# Nanobody mutations at the interface with a bacterial plasmid stabilization system protein

The target is a bacterial plasmid stabilization system protein.

Target sequence: MYKIEVTKAFQEDIGRLDRKVARLVLDKAEWIAEHPEAARFPLRHMPEDLRGLHKYRAGDYRMFFWIAHERQHMVLYRVLHRSEAYRQLGL

Starting nanobody sequence: QVQLVESGGGVVQTGDSLMLSCTVSGHLFSSAVPGWFRQTPRKQREFVAAISGDDGSTIYGNSVKGRFTVSRDNAKNMVYLRMNSLKPEDTAVYFCAVAFGPRRDLRRPDNYYYWGQGTQVTVSS

Computed backbone of the complex, before any changes:
């Protein structure tokens, strides 16, 4: 069973969202932890500090996370509107 | 899915102690900020207590401060509320809930994303 940890940046991001959207994002994170095969390929060409980062779609939002399958841990990094995700991360 | 289940409610006498438990299923508990709320027949939910996942810091509602203690067991995904010196005014349905974010007003129910179904506590004289 995977454990989900969140960064302070994710906590700030989630708090800016409408309650319904925040719940949708958290439910999607939970779903990925139950179905970790959905997180197969990290993003390519990331800076060293973001190496191994994954992206997953949650409506108009993108959830960014790391996942360590061997330790069964998942770390939620950010959740951003798709336009903001492109602007901030080039994704 | 994330599910919260409260237990430990019941009928007790004024002055008694009682401990409530909340089991939090799913994968989010280690980063959650669990809290307790209560609701009387007046419908308005009252903040009781919360405990941060980061540093374990606690906050309490004014009406329970000094009498109630919130704690958590991260290995068991459980949250506890020990209620001492119970009064008839503490009679309510008690709800476990979880929030995320270190700088939210944890006294506001709007900041909690998952809720249990509640457990009844009745304090008789």
């Amino acid at each position: 069973m995977y454990k989900i940890e969140v960064t302070k940046a994710f906590q700030e991001d989630i708090g800016r969202l409408d309650r319904k959207v925040a719940r949708l994002v958290l439910d999607k994170a939970e779903w990925i932890a139950e179905h970790p095969e959905a997180a197969r390929f990290p993003l390519r060409h990331m800076p060293e500090d973001l190496r191994g980062l994954h992206k997953y779609r949650a409506g108009d939002y993108r959830m960014f996370f790391w996942i360590a399958h061997e330790r069964q841990h998942m770390v939620l990094y950010r959740v951003l509107h798709r336009s903001e995700a492109y602007r901030q991360l080039g994704l | 899915q994330v599910q919260l289940v409260e237990s430990g409610g019941g009928v007790v006498q004024t002055g008694d102690s009682l401990m409530l438990s909340c089991t939090v299923s799913g994968h989010l508990f280690s980063s959650a900020v669990p809290g307790w709320f209560r609701q009387t027949p007046r419908k308005q939910r009252e903040f009781v207590a919360a405990i941060s996942g980061d540093d374990g810091s606690t906050i309490y509602g004014n009406s329970v401060k000094g009498r109630f203690t919130v704690s958590r067991d991260n290995a068991k995904n459980m949250v506890y509320l020990r209620m001492n010196s119970l009064k008839p005014e503490d009679t309510a349905v008690y709800f476990c809930a979880v929030a995320f974010g270190p700088r939210r007003d944890l006294r506001r129910p709007d900041n909690y994303y998952y809720w249990g179904q509640g457990t009844q506590v009745t304090v008789s004289s």

All structures and binding effects described here, however plausible, are computed rather than measured.

## CDR1 and CDR3 around target Leu26

The first mutant combines Leu28Met in CDR1 with Phe100Leu in CDR3 (the nanobody is numbered sequentially). Originally, Leu28 rests against target Ile4 and Phe100 against target Leu26. The pair is predicted to be highly advantageous and becomes the baseline. Met28 keeps Ile4, reaches target Leu26 and Glu30, and forms a backbone hydrogen bond to Glu30. Leu100 retains Leu26, while binder Tyr113 leaves target Arg19. Flexible methionine may fill the space between strand and helix better, although neither mutation is tested alone.

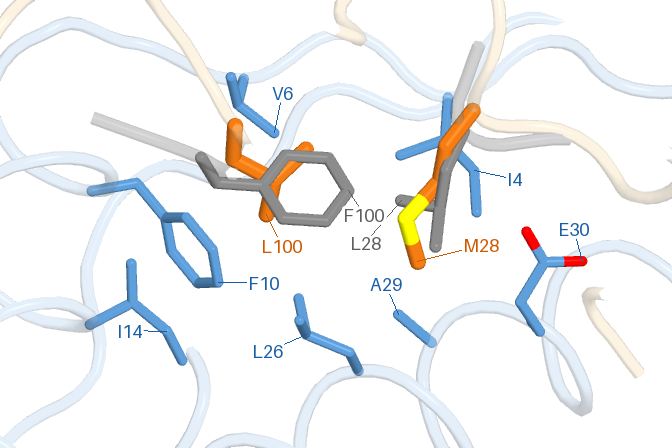
Leu28Met and Phe100Leu near target Ile4, Leu26 and Glu30, with old side chains gray, new ones orange and target residues blue. The close-ups each come from a single predicted structure, whose polar contacts are dashed; the description keeps to bonds found in a majority of the models.

## The strand edge and the region around target Arg19

Ser31Asn and Asp110Met replace a serine that touches target Val6 and hydrogen-bonds to its backbone, and an aspartate that forms a salt bridge with target Arg19. The calculation strongly disfavors this mutant and gives no reliable binding mode. Crowding at the strand or loss of the charge pair could be responsible.

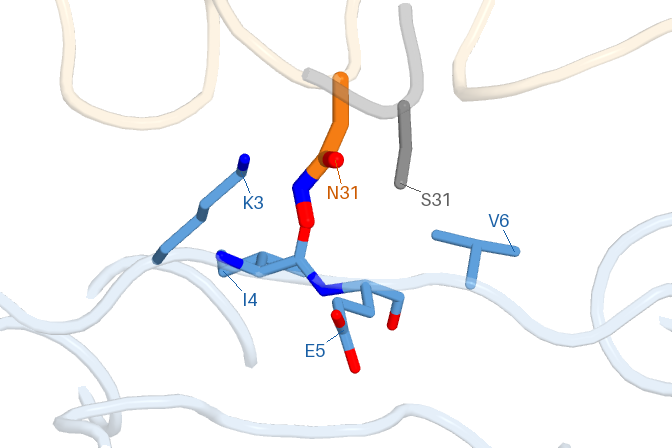
Ser31Asn beside target Ile4, Glu5 and Val6.

In the baseline, Arg104 lies against target Gly15, and the backbone of Tyr112 hydrogen-bonds to target Arg19. With Arg104Met and Tyr112Gln, the design ranks far lower. Its placement is too uncertain for contacts to explain why.

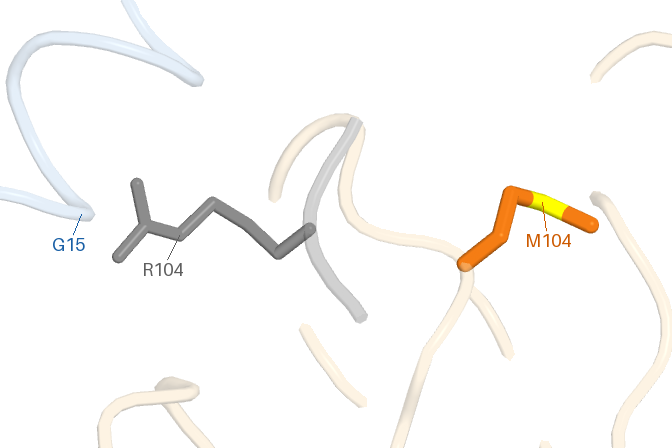
Arg104Met near target Gly15, overlaid on the baseline pose.

Ser31Arg with Tyr112Asn alters the residues that hydrogen-bond to target Val6 and Arg19, respectively. A much weaker binder is expected, and no dependable complex emerges. Arginine may be too long to sit beside the strand, though losing the tyrosine ring could also matter.

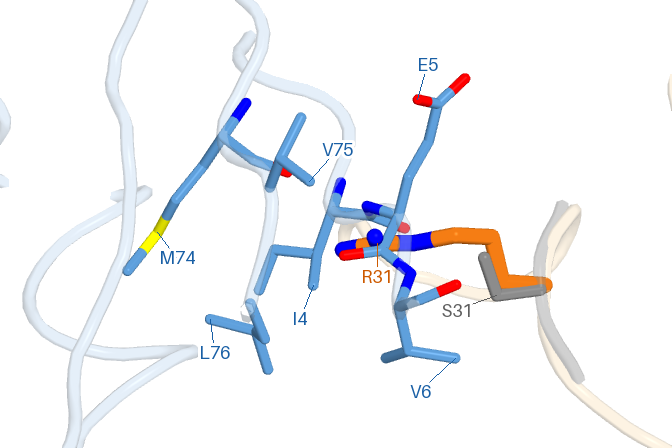
Ser31Arg near target Ile4, Glu5 and Val6, overlaid on the baseline pose.

## The helix face from target Ala22 to Glu34

Gly26Thr changes a residue that grazes target Met1 and Glu30, while Tyr114Leu removes a ring that lies on target Arg23 and Leu26 and hydrogen-bonds to Asp27. This mutant ranks lower. Thr26 gains a hydrogen bond to Glu30, but Leu114 makes no lasting contact. The nanobody shifts, bringing Leu100 onto target Arg19, Ala22 and Arg23, while Ser31 loses its bond to target Val6 and Tyr113 leaves Ala22. Tyr114 probably helps hold CDR3 in place.

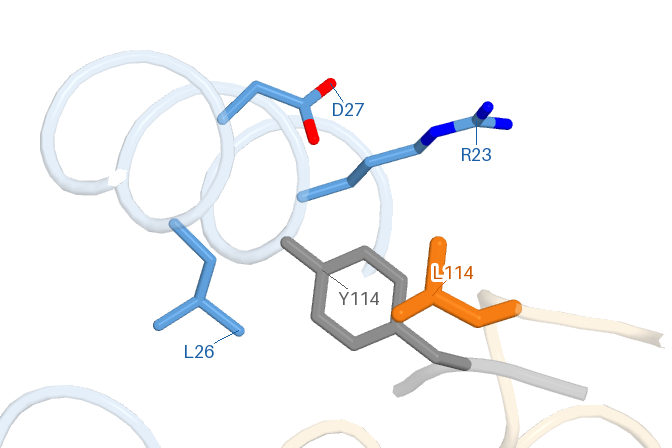
Tyr114Leu beside target Arg23, Leu26 and Asp27.

Tyr112His and Tyr113Phe modify neighbors whose backbones hydrogen-bond to target Arg19 and Arg23, respectively; Tyr113 also contacts target Ala22 and Leu26. The combination is disfavored by the calculation. Phe113 preserves the old contacts and adds target Ile14, whereas His112 only brushes Arg19. The lost bond at position 112 is a plausible cause, suggesting that a side chain can matter by positioning its backbone.

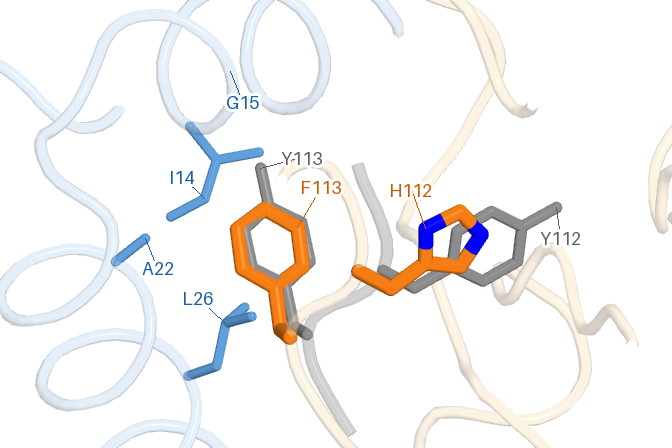
Tyr113Phe and Tyr112His with target Ile14, Ala22 and Leu26.

Gly26Phe and Met28Trp put aromatic rings in place of the glycine near target Met1 and Glu30 and the methionine against target Ile4, Leu26 and Glu30. They are predicted to be severely damaging. Phe26 hardly meets the target, and Trp28 keeps the methionine's packing partners but loses the backbone bond to Glu30. Binder His27 and Ser31 lose hydrogen bonds to target Glu34 and Val6, although Gln1 and Leu100 pick up contacts with those residues. The added bulk may distort the fit of CDR1.

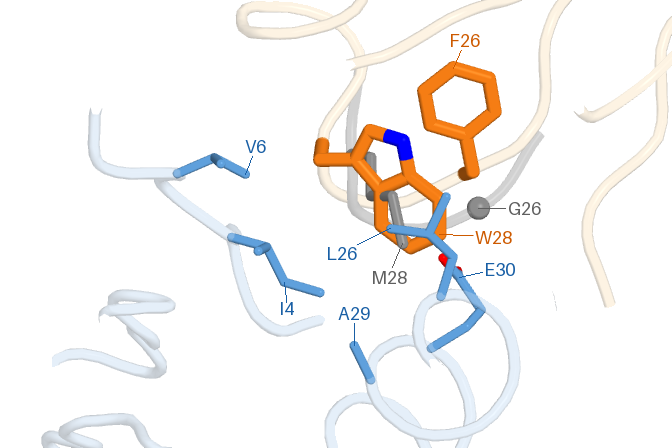
Met28Trp and Gly26Phe with target Ile4, Leu26 and Glu30.

Leu100Phe restores the starting residue against target Leu26, and Tyr114Arg replaces the tyrosine spanning target Arg23, Leu26 and Asp27. The mutant ranks far below the baseline and cannot be placed reliably. Because the starting design docks with Phe100, suspicion falls more on Arg114, whose charge may be repelled by target Arg23.

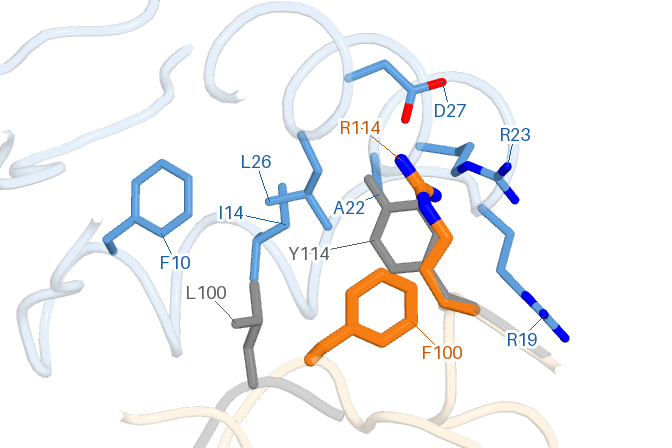
Leu100Phe and Tyr114Arg near target Arg23, Leu26 and Asp27, overlaid on the baseline pose.

## Target Val6, Lys8 and the adjoining helices

Ser31Val removes the hydroxyl at the target Val6 backbone, and Arg103Glu reverses a positive charge close to target Lys8. The result is expected to be a weaker binder. Val31 contacts target Glu5 and Val6, and Tyr113 regains target Arg19, but Glu103 finds no stable partner. Relief of charge repulsion apparently does not make up for a branched side chain that cannot hydrogen-bond to the strand.

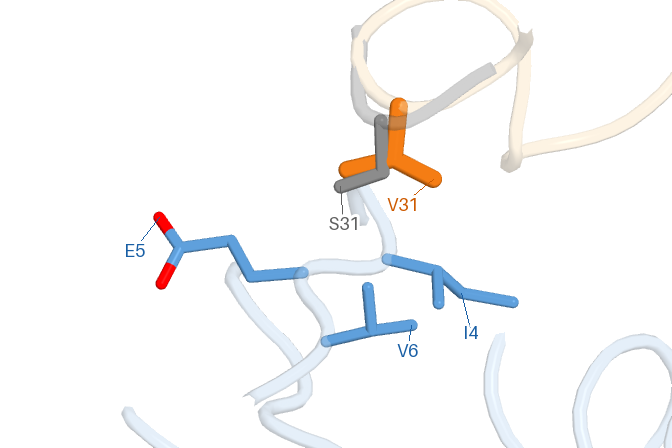
Ser31Val beside target Ile4, Glu5 and Val6.

Ser31Phe is paired with Tyr113Arg, changing the serine at target Val6 and the tyrosine on target Ala22 and Leu26. The calculation heavily disfavors the pair and leaves its orientation unresolved. Phenylalanine could crowd the strand, and arginine would bring charge to a largely nonpolar patch.

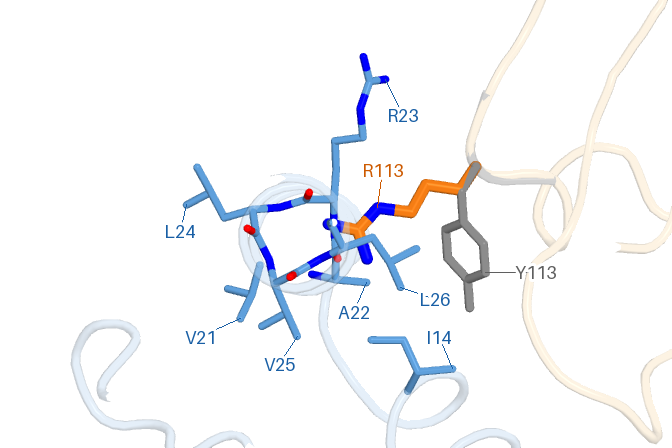
Tyr113Arg near target Ala22, Arg23 and Leu26, overlaid on the baseline pose.

Ser31Ala and Arg103Asn again replace the serine bonded to target Val6 and the arginine near target Lys8. This mutant ranks higher and becomes the baseline, with Met28 and Leu100 retained. Ala31 touches Val6 without the hydrogen bond, while binder Ser30 gains a bond to the backbone of target Ile4. Asn103 lightly touches target Gln11 and Glu12. A small residue may let CDR1 settle against the strand, and a neutral one should ease repulsion from Lys8, but their contributions cannot be separated.

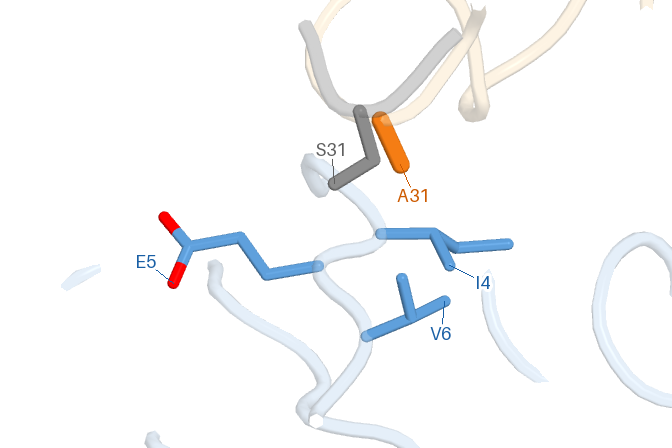
Ser31Ala beside target Ile4, Glu5 and Val6.

Pro34Ala and Pro102Leu exchange one proline with no persistent target contact and another that skims target Gln11. The change is predicted to be damaging. Leu102 now lies against target Lys8 and Gln11, and Leu100 reaches target Val6, but Ala31 leaves Val6 and Ser30 loses its bond to target Ile4. The rigid prolines may support loop shapes that suit the strand.

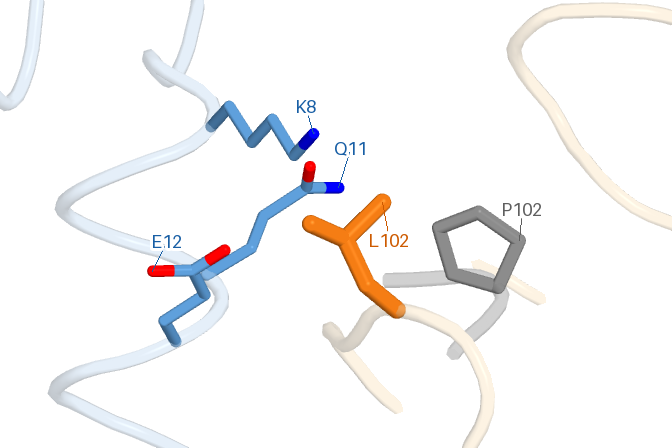
Pro102Leu near target Lys8, Gln11 and Glu12, with the baseline overlaid on the mutant pose.

## The CDR3 footprint from target Gly15 to Asp27

Tyr112Thr and Tyr114His affect the residue bonded to target Arg19 and the ring that meets target Arg23, Leu26 and Asp27. Much weaker binding is expected, with no trustworthy arrangement of the two proteins. The shorter side chains may fail to brace CDR3 against the helix.

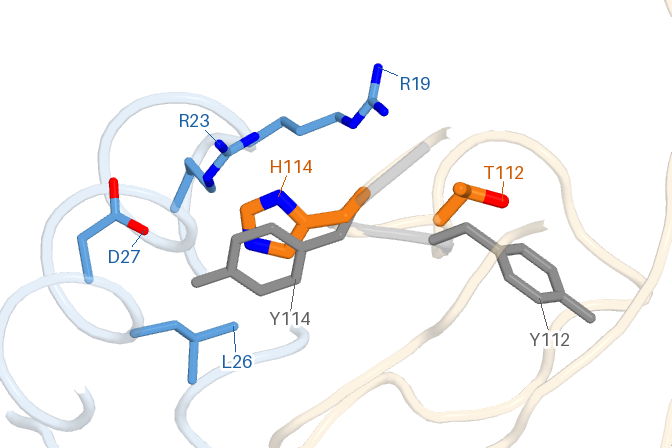
Tyr114His and Tyr112Thr near target Arg19, Arg23 and Asp27, overlaid on the baseline pose.

Leu100Ala trims the side chain on target Leu26, while Pro109Thr replaces a proline in marginal contact with target Arg19. The mutant ranks far lower, and its docking is uncertain. A gap in nonpolar packing or a looser loop could account for this.

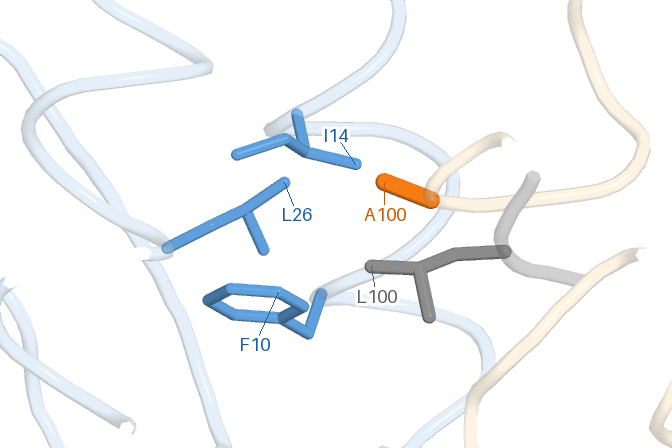
Leu100Ala with target Phe10, Ile14 and Leu26.

Arg104His and Tyr113Asp change the arginine at target Gly15 and the tyrosine covering target Ala22 and Leu26. They are strongly disfavored by the calculation, which yields no convincing complex. Burying a carboxylate against nonpolar residues is likely to be costly, though His104 may contribute.

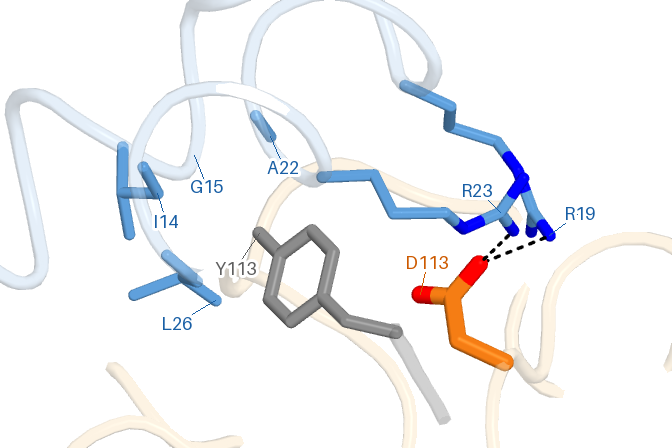
Tyr113Asp with target Ala22, Arg23 and Leu26.

## The flanks at target Glu30, Gly15 and Asp27

Gly26Ile enlarges the residue bordering target Met1 and Glu30, and Arg104Leu shortens the one resting on target Gly15. Together they are predicted to be very damaging. Ile26 presses against Glu30, but Leu104 has no consistent contact, and Ser30 loses its bond to target Ile4. CDR1 may need the flexibility of glycine, and position 104 the reach of arginine.

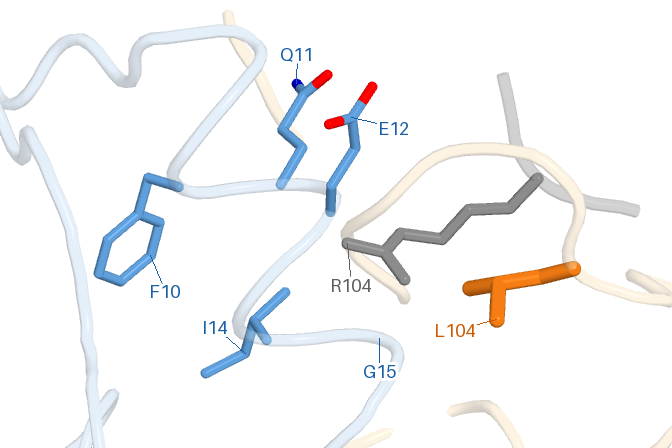
Arg104Leu near target Gln11, Ile14 and Gly15.

Gly26Tyr and Tyr114Trp add bulk at the glycine near target Glu30 and at the tyrosine bonded to target Asp27. This design ranks far beneath the baseline. Without a well-defined complex, the loss cannot be traced to particular contacts.

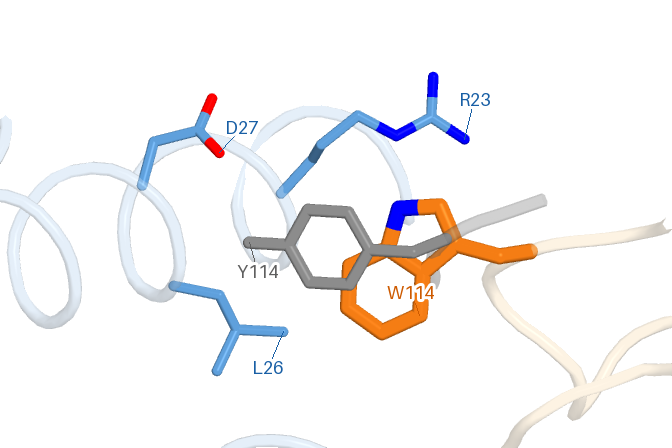
Tyr114Trp beside target Arg23, Leu26 and Asp27.

Met28Lys, also combined with Tyr114Trp, replaces the methionine on target Ile4, Leu26 and Glu30 along with the tyrosine on target Arg23, Leu26 and Asp27. The mutant is expected to be a far weaker binder. Lys28 moves to target Met1 and forms a backbone bond with Ile4, while binder Phe29 takes over the methionine's site. Binder Val2 leaves Glu30, His27 loses contacts with target Met1 and the Tyr2 backbone, and Trp114 keeps only Leu26. CDR1 seemingly rearranges to avoid burying a charge, and tryptophan does not reproduce the bond to Asp27.

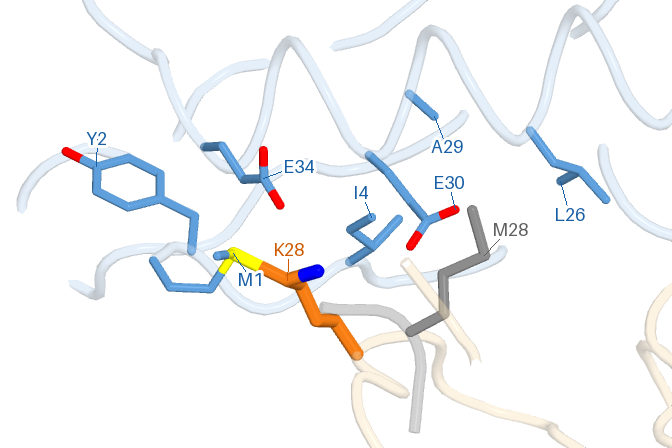
Met28Lys with target Met1, Ile4, Leu26 and Glu30.

## The interface as a whole

The best design carries Leu28Met, Ser31Ala, Phe100Leu and Arg103Asn. It ranks far above the starting nanobody, and its interface is predicted with moderate confidence.

Final sequence: QVQLVESGGGVVQTGDSLMLSCTVSGHMFSAAVPGWFRQTPRKQREFVAAISGDDGSTIYGNSVKGRFTVSRDNAKNMVYLRMNSLKPEDTAVYFCAVALGPNRDLRRPDNYYYWGQGTQVTVSS

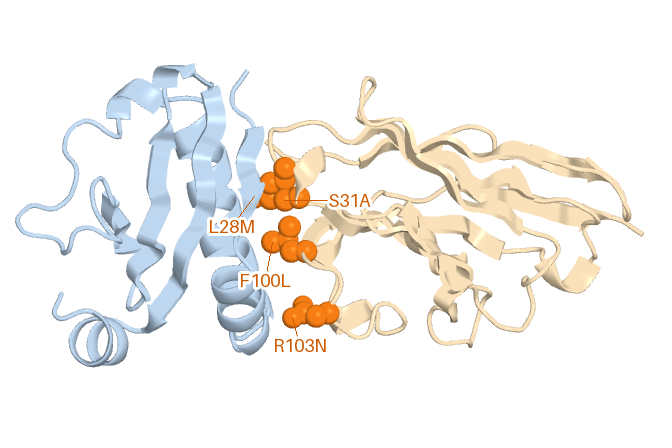
The final complex, with the target pale blue, the binder pale orange and side chains that differ from the start as orange spheres.

The predictions favor a binder that holds both the target's strand edge and the helix around Leu26. Because mutations come in pairs, preferences at single positions are inferences. In CDR1, His27, which is never varied, hydrogen-bonds to target Tyr2, Ile4, Glu30 and Glu34, and Ser30 bonds to the Ile4 backbone. The favored loop has glycine at 26, a flexible nonpolar methionine at 28 and a small residue such as alanine at 31.

In CDR3, the calculation favors a medium-sized nonpolar leucine at 100, a neutral residue at 103 near target Lys8, and arginine at 104 against target Gly15. Tyrosines at 112, 113 and 114 engage target Arg19, Ala22, Arg23, Leu26 and Asp27, and every mutant that alters one ranks lower. The predictions argue against bulk at 26 or 31, charge at 28, 113 or 114, replacement of the loop prolines, and extra packing gained at the expense of several existing contacts along the strand and helix.